The site considered here on V-type ATP synthase subunit F, from Thermoprotei, poses a problem of fit. It is largely nonpolar, with phenylalanines on a helix and aliphatic side chains on nearby strands, yet it also offers polar backbone groups. A binder has to cover the oily surface without stranding those groups away from a hydrogen-bonding partner. The binder here is a nanobody. None of these designs has been made or assayed, so every structure and every effect on binding is a prediction.

Target sequence: MKIVVIGDEDTVLAFSVFGVTPVPVNSSSEMLKQFEKYMAERGIGLIVLTENYAKDIEDTINSYRLKKPYPAVIRIPSRRERKRIVLDYSRILKKVIGFRT

Starting nanobody: QVQLVESGGGLVQPGGSLRLSCAASRSIDDDYIVGWYRQAPGKERESVASHFNDDVIYYADSVKGRFTISRDNAKNTVYLQMNSLKPEDTAVYYCTTLDLGVVRLSWGQGTQVTVSS

Here is the predicted structure of the unmutated complex.
């Protein structure tokens, strides 16, 4: 199964060396559109969302998690706003990964 | 900041096999995407394989069915098993990791793989 990374361009480009599907967006509403599209596609095992936009669509993300066991969805810090997020990356990572356990 | 050291490259004939290893200087766990990319002289870098977990693995079309990525978290090591090697696989192979918690990319110095008759 494949990985899709939806977020700001700087963050999604960091994943290019891993052969993931990069999906650059410039807003939370663009992220929402792309998230719903890829949640409906076959063969996606993981969707990675940058927190700078994912924070604004949390209710929708949670709604899809209740309906579908796959793909898994994680939220990660944005490189564009890295300084603001680094304060407690351990807590943010647990929040992002916790849906898996 | 994870230091990565690749090994296992060398000269091999077409149809042969090699196993690349990548030793990490600290624990790599479920918070990391690990992978391999390659670069031949005068060519752009190419993603070869990546591993997030046993259900979420990527392979380039050019290597599917021939290469297998794996990791051993107890040894902090990433592997690339390369079978049925072709001259087109000749490149420097680099191990790479992404720490998802801080979005930090790391890579090693590379190991040369040469497939020649």
């Amino acid at each position: 199964m494949k990985i899709v990374v939806i977020g700001d361009e700087d963050t999604v480009l960091a994943f290019s060396v891993f052969g993931v599907t990069p999906v650059p967006v410039n807003s939370s509403s663009e992220m929402l559109k792309q998230f719903e599209k890829y949640m409906a596609e076959r063969g996606i095992g993981l969707i990675v969302l940058t927190e700078n936009y994912a924070k604004d669509i949390e209710d929708t993300i949670n709604s899809y998690r209740l309906k579908k066991p796959y793909p898994a969805v994680i939220r990660i810090p944005s490189r564009r706003e890295r300084k603001r997020i680094v304060l407690d990356y351990s807590r943010i990572l647990k929040k992002v990964i916790g849906f898996r356990t | 900041q994870v230091q990565l050291v690749e090994s296992g490259g060398g000269l091999v004939q077409p149809g042969g096999s090699l196993r690349l290893s990548c030793a990490a200087s600290r624990s790599i766990d479920d918070d990391y995407i690990v992978g391999w990319y390659r670069q031949a002289p005068g060519k752009e870098r190419e993603s070869v394989a990546s591993h997030f977990n046993d259900d979420v693995i990527y392979y380039a079309d050019s290597v599917k069915g021939r290469f297998t990525i794996s990791r051993d978290n107890a040894k902090n090591t990433v592997y690339l098993q390369m079978n049925s090697l072709k001259p087109e696989d000749t490149a420097v192979y680099y191990c790479t990791t992404l720490d998802l918690g801080v979005v930090r990319l790391s890579w090693g110095q590379g190991t040369q793989v040469t497939v020649s008759s």

Residues are numbered sequentially along each chain, not by an antibody scheme. At the outset, the nanobody's CDR1 and CDR3 loops gather around target Phe15 and Phe18, CDR2 reaches target Ile3 and Leu46, and framework Ser47 hydrogen-bonds to the target backbone. This design is the first lead, and each trial makes substitutions in the current lead.

## Trial 1: Ile57Leu + Leu105Phe

With Ile57Leu in CDR2 and Leu105Phe in CDR3, the design ranks higher and becomes the current lead. Ile57 only grazes target Met1, whereas Leu57 forms a backbone-to-backbone hydrogen bond with it. Leu105 rests on target Phe18 alone, while Phe105 also reaches Ala14, Phe15 and Ile92, as a broad ring is well suited to do on a nonpolar patch.

The framework gains contacts with target Lys95, Gly98 and Phe99, although binder Ile33 leaves target Phe15 and binder Val56 leaves target Leu46. Because the substitutions arrive together, neither can take the credit alone.

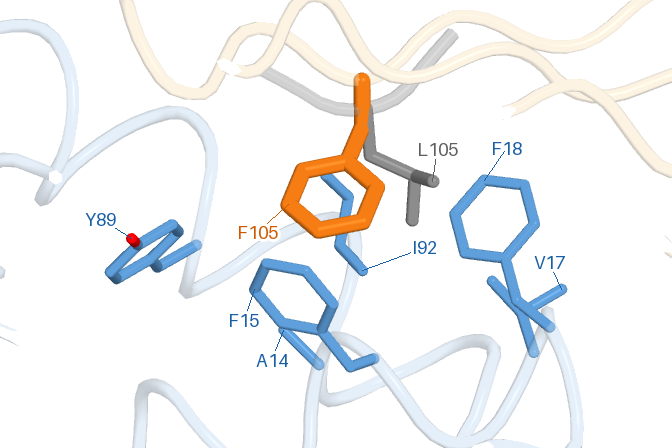
Leu105Phe near target Ala14, Phe15, Phe18 and Ile92, with the old binder laid onto the new pose; in the close-ups, the old side chain is gray, the new one orange and the target's residues blue. Dashes in these pictures mark polar contacts in a single prediction; some don't hold up in repeat predictions, and the text doesn't count them.

## Trial 2: Ser50Trp

Ser50Trp, in CDR2, ranks far lower and is dropped. Ser50 lies against target Phe18 and hydrogen-bonds to its backbone. With tryptophan there, the complex has no reliable predicted arrangement. A likely reason is that the large indole cannot fit where a small hydroxyl meets the target's main chain.

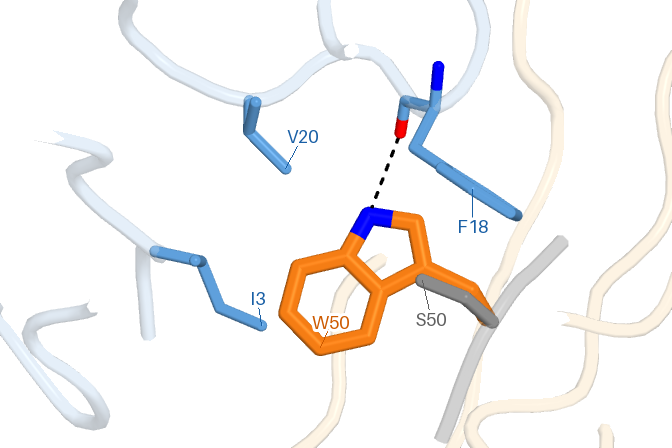
Ser50Trp beside target Ile3, Phe18 and Val20.

## Trial 3: Tyr58Thr

Tyr58Thr leaves the ranking essentially unchanged, so the current lead keeps its tyrosine. In CDR2, Tyr58 rests on target Gly19, while Thr58 instead hydrogen-bonds to the backbone of target Phe18. The new polar contact may roughly repay the lost ring packing.

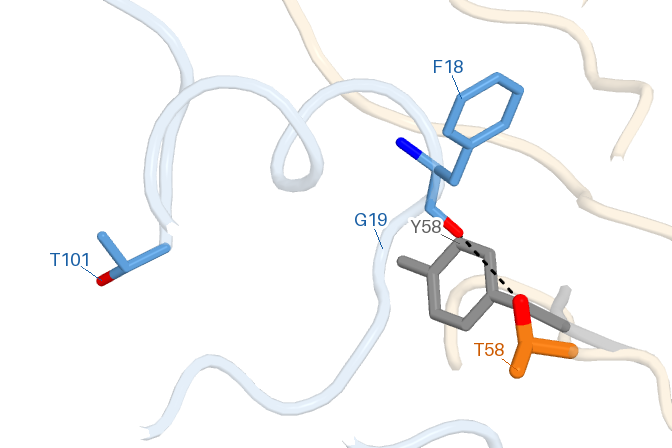
Tyr58Thr near target Phe18, Gly19 and Thr101.

## Trial 4: Asp55Glu

By the model, Asp55Glu makes the nanobody much less likely to bind, and it is set aside. The backbone of Asp55, in CDR2, hydrogen-bonds to that of target Met1, but Glu55 has no lasting contact with the target. The pose shifts. Binder Ser47, Phe52 and Leu57 find new partners, while framework Tyr37, Glu44 and Arg45 lose target Phe99, Gly98 and Lys95, respectively.

The charge is unchanged and the lost hydrogen bond belongs to the main chain, so the shorter aspartate may matter by supporting the loop's shape.

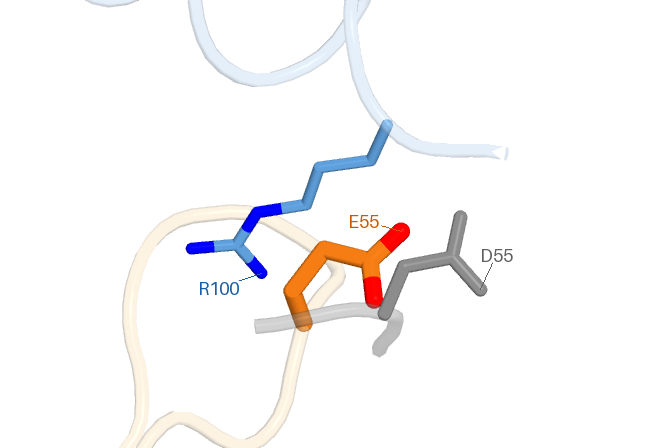
Asp55Glu with target Arg100, the old binder laid onto the new pose.

## Trial 5: Asp55Glu + Val103Phe

Combining Asp55Glu with Val103Phe also ranks far below the current lead, which stands. In CDR3, Val103 touches target Ile76 and Pro77, and Phe103 adds Phe15 and Tyr89. Glu55 trades the hydrogen bond to target Met1 for packing against target Ile97. Again the pose shifts and the same framework contacts disappear.

Asp55Glu causes a large drop by itself, so this trial shows only that the extra aromatic packing does not rescue it.

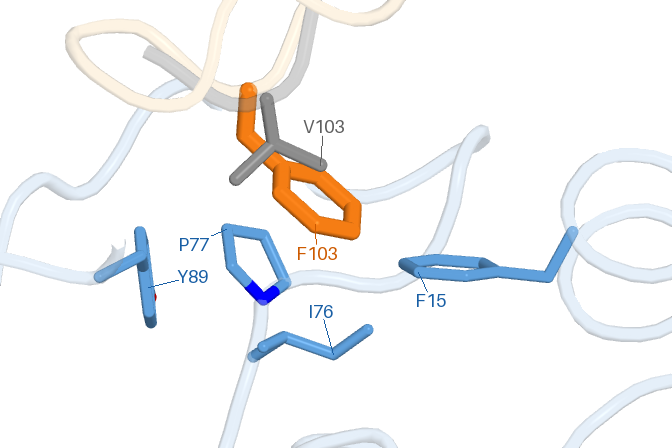
Val103Phe among target Phe15, Ile76, Pro77 and Tyr89, with the old binder laid onto the new pose.

## Trial 6: Leu98Ile

Leu98Ile, in CDR3, ranks higher and is carried forward. Both isomers sit against target Phe15 and Phe18, and the framework actually loses contacts with target Gly98 and Phe99, so the contacts do not explain the gain. Isoleucine branches closer to the backbone, which might steady the loop or fit the two rings more snugly.

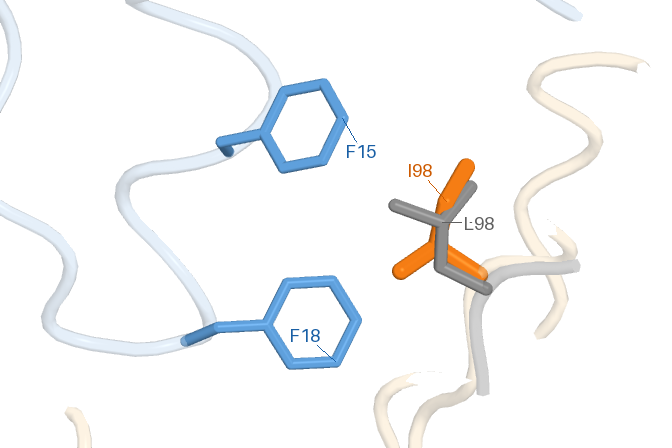
Leu98Ile against target Phe15 and Phe18.

## Trial 7: Leu57Phe

The nanobody ranks lower with Leu57Phe, so leucine stays. The backbone hydrogen bond from position 57 to target Met1 persists, and binder Ile33 even regains target Phe15. No lost contact accounts for the decline. The ring finds no packing partner and may simply be awkward bulk.

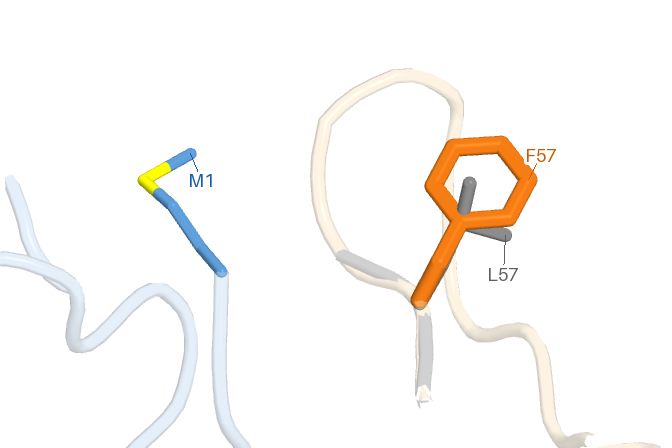
Leu57Phe next to target Met1.

## Trial 8: Val103Lys

Val103Lys is less likely to bind, by the model, and is not kept. Val103 covers target Ile76 and Pro77. Lys103, in a different pose, lies against target Asp10, Thr11 and Tyr89 and hydrogen-bonds to Thr11. The charged side chain seems to seek more polar surroundings, and what it finds apparently does not make up for the original fit.

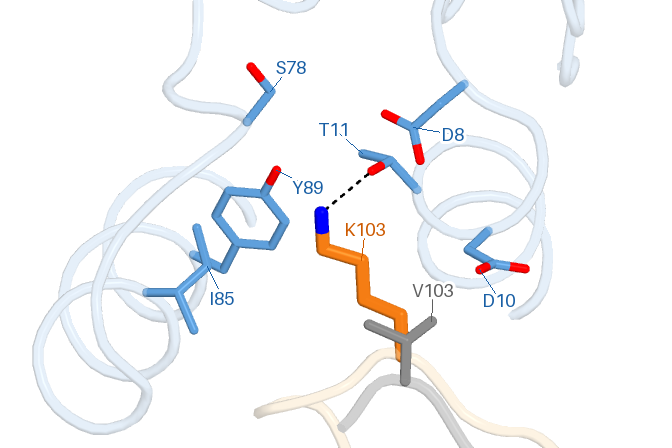
Val103Lys near target Asp10, Thr11 and Tyr89, with the old binder laid onto the new pose.

## Trial 9: Phe52Tyr

Phe52Tyr falls far down the ranking and is discarded. Phe52, in CDR2, nestles against target Leu46 and Ile74, whereas Tyr52 only brushes Leu46. As the pose shifts, binder Asp55 and Val56 lose target Met1, and target Ile3 loses binder Ile33 while gaining Leu57. The added hydroxyl probably lacks room or a polar partner among these aliphatic residues, so one extra oxygen unsettles the neighboring contacts too.

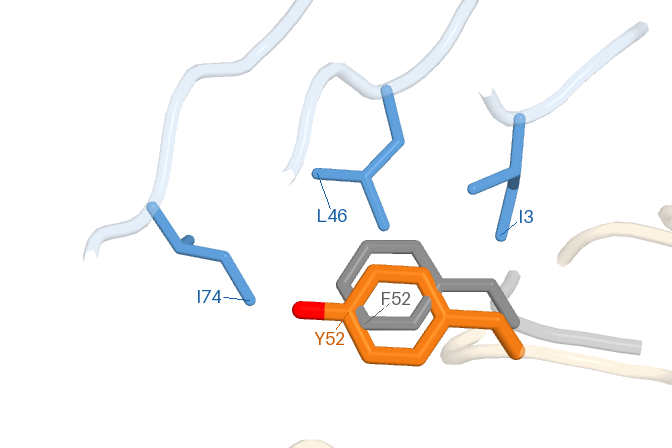
Phe52Tyr beside target Ile3, Leu46 and Ile74.

## Trial 10: Ile33Tyr + Tyr58Asn

Together, Ile33Tyr and Tyr58Asn rank much lower, and neither is retained. In the current lead, CDR1's Ile33 contacts target Ile3 and Phe18, and Tyr58 covers target Gly19. The variant cannot be placed with confidence. Since position 58 tolerates threonine, crowding by Tyr33 is a plausible cause, but neither substitution is tried alone.

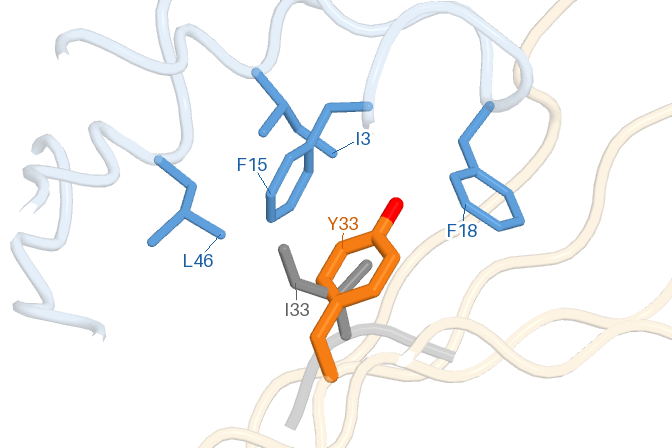
Ile33Tyr near target Ile3, Phe15, Phe18 and Leu46.

## Trial 11: Leu57Gly

Leu57Gly makes the design more likely to bind, by the model, and gives the new current lead. Gly57 keeps the backbone hydrogen bond to target Met1, with no new contact to explain the improvement. Glycine ranks above leucine here, and leucine above phenylalanine. That order suggests the position works through its main chain, which may settle against the target more easily without a side chain.

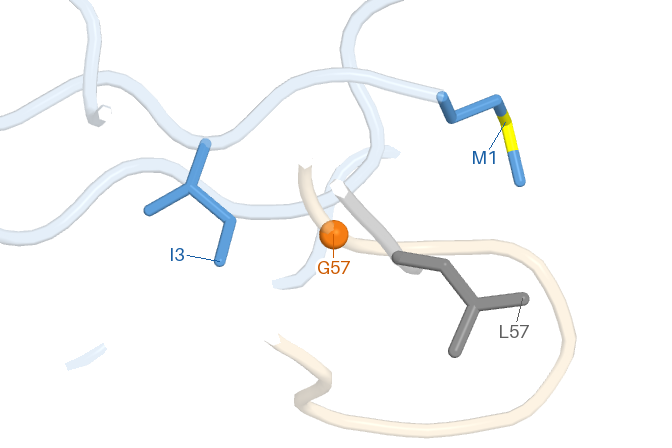
Leu57Gly beside target Met1 and Ile3.

## Trial 12: Val56Ser + Phe105Arg

The pair Val56Ser + Phe105Arg ranks far lower, leaving the current lead in place. Val56, in CDR2, touches target Met1, Ile3 and Gly45, while Phe105 spans target Ala14, Phe15, Phe18 and Ile92. No dependable pose emerges for the variant. Each substitution puts a polar or charged group on a mostly nonpolar surface, so either or both could be responsible.

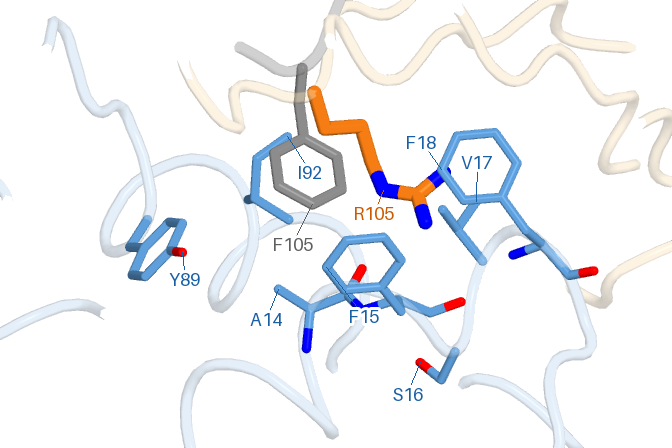
Phe105Arg near target Ala14, Phe15, Phe18 and Ile92, with the variant laid onto the earlier design's pose.

## Trial 13: Ile98Leu + Val103Ile

Ile98Leu + Val103Ile ranks lower and is not adopted. Position 98 keeps target Phe15 and Phe18. Val103 meets target Ile76, Pro77 and Tyr89, but Ile103 holds only Ile76 of these and adds Arg82. Binder Leu100 also loses target Ile76. Returning to Leu98 undoes an earlier gain and may be enough to explain the drop, leaving the effect of Ile103 uncertain.

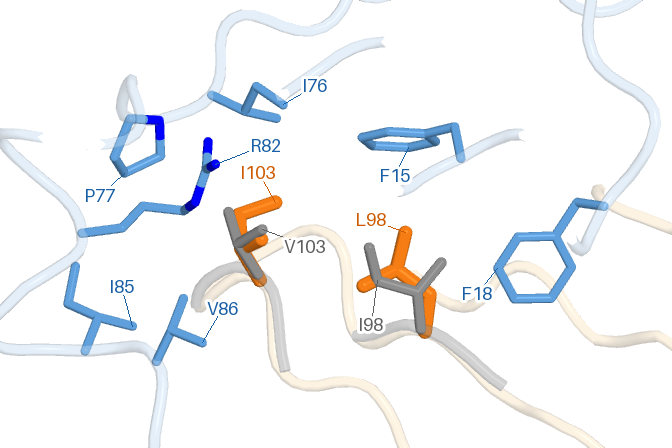
Ile98Leu and Val103Ile near target Phe15, Phe18, Ile76, Pro77 and Arg82.

## Trial 14: Leu100Val

With Leu100Val, the model finds the nanobody far less likely to bind, so leucine remains. Leu100, in CDR3, bridges target Phe15 on the helix and Ile74 and Ile76 on a strand. The shorter valine reaches only Ile74. Binder Val103 picks up target Phe15, apparently too little to compensate. Being nonpolar does not seem sufficient here without the length to span the gap.

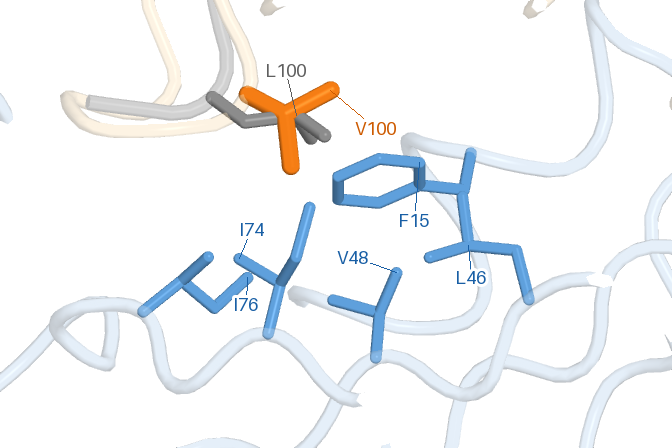
Leu100Val among target Phe15, Leu46, Ile74 and Ile76.

## Trial 15: Ile98Ser

Ile98Ser ranks far below the current lead and is rejected. Ile98 contacts both target Phe15 and Phe18, but serine retains only Phe18. Binder Leu100 slips off target Ile76, while binder Val103 gains target Phe15. A small polar side chain probably leaves the rings poorly covered and the neighboring part of CDR3 less well supported.

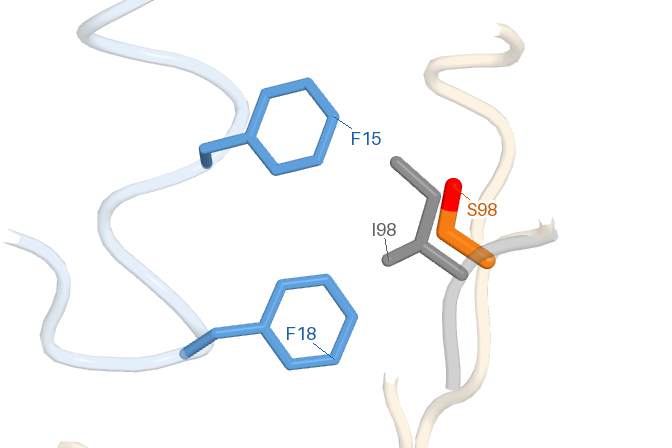
Ile98Ser against target Phe15 and Phe18.

## Trial 16: Phe52Pro

Phe52Pro sends the design much lower in the ranking and is not carried forward. Phe52 packs against target Leu46 and Ile74, while the proline variant yields no trustworthy pose. Proline lacks the phenyl ring's reach and may also distort the CDR2 backbone. Together with the tyrosine result, this suggests a need for a large, wholly nonpolar side chain.

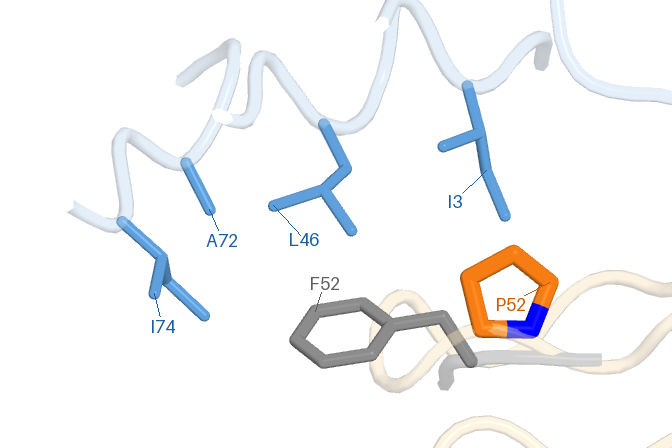
Phe52Pro near target Ile3, Leu46, Ala72 and Ile74, with the variant laid onto the earlier design's pose.

## The resulting design

The best design is the lead from trial 11, carrying Ile57Gly + Leu98Ile + Leu105Phe. It ranks far higher than the starting nanobody, and its interface is predicted with confidence.

Final nanobody: QVQLVESGGGLVQPGGSLRLSCAASRSIDDDYIVGWYRQAPGKERESVASHFNDDVGYYADSVKGRFTISRDNAKNTVYLQMNSLKPEDTAVYYCTTIDLGVVRFSWGQGTQVTVSS

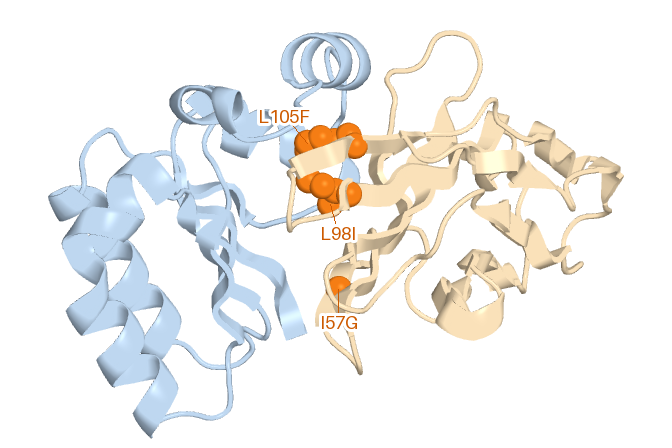
The whole final complex, with the target in pale blue, the binder in pale orange and the side chains that differ from the start as orange spheres.

## What this target wants

The predictions favor closely fitted nonpolar side chains around target Phe15 and Phe18. In CDR3, that means isoleucine at 98 and the reach of leucine at 100. Phe105 covers the same patch, though its separate contribution is untested, and valine is preferred to lysine at 103. On the target's strands, binder Phe52 covers Leu46 and Ile74, with binder Ile33 and Val56 meeting Ile3.

Where the nanobody meets the target backbone, the predictions favor small residues: Ser50 at target Phe18, and Asp55 and Gly57 at target Met1. Binder position 58 accepts tyrosine or threonine. The framework extends the modelled interface, with Tyr37 and Trp107 packing on the target, Ser47 and Arg45 hydrogen-bonding to its backbone, and Glu46 forming a salt bridge with target Arg100.

The predictions argue against adding bulk at binder positions 50 and 57, lengthening Asp55, shortening Leu100, replacing Phe52 with tyrosine or proline, and putting polar groups at 98 or 103.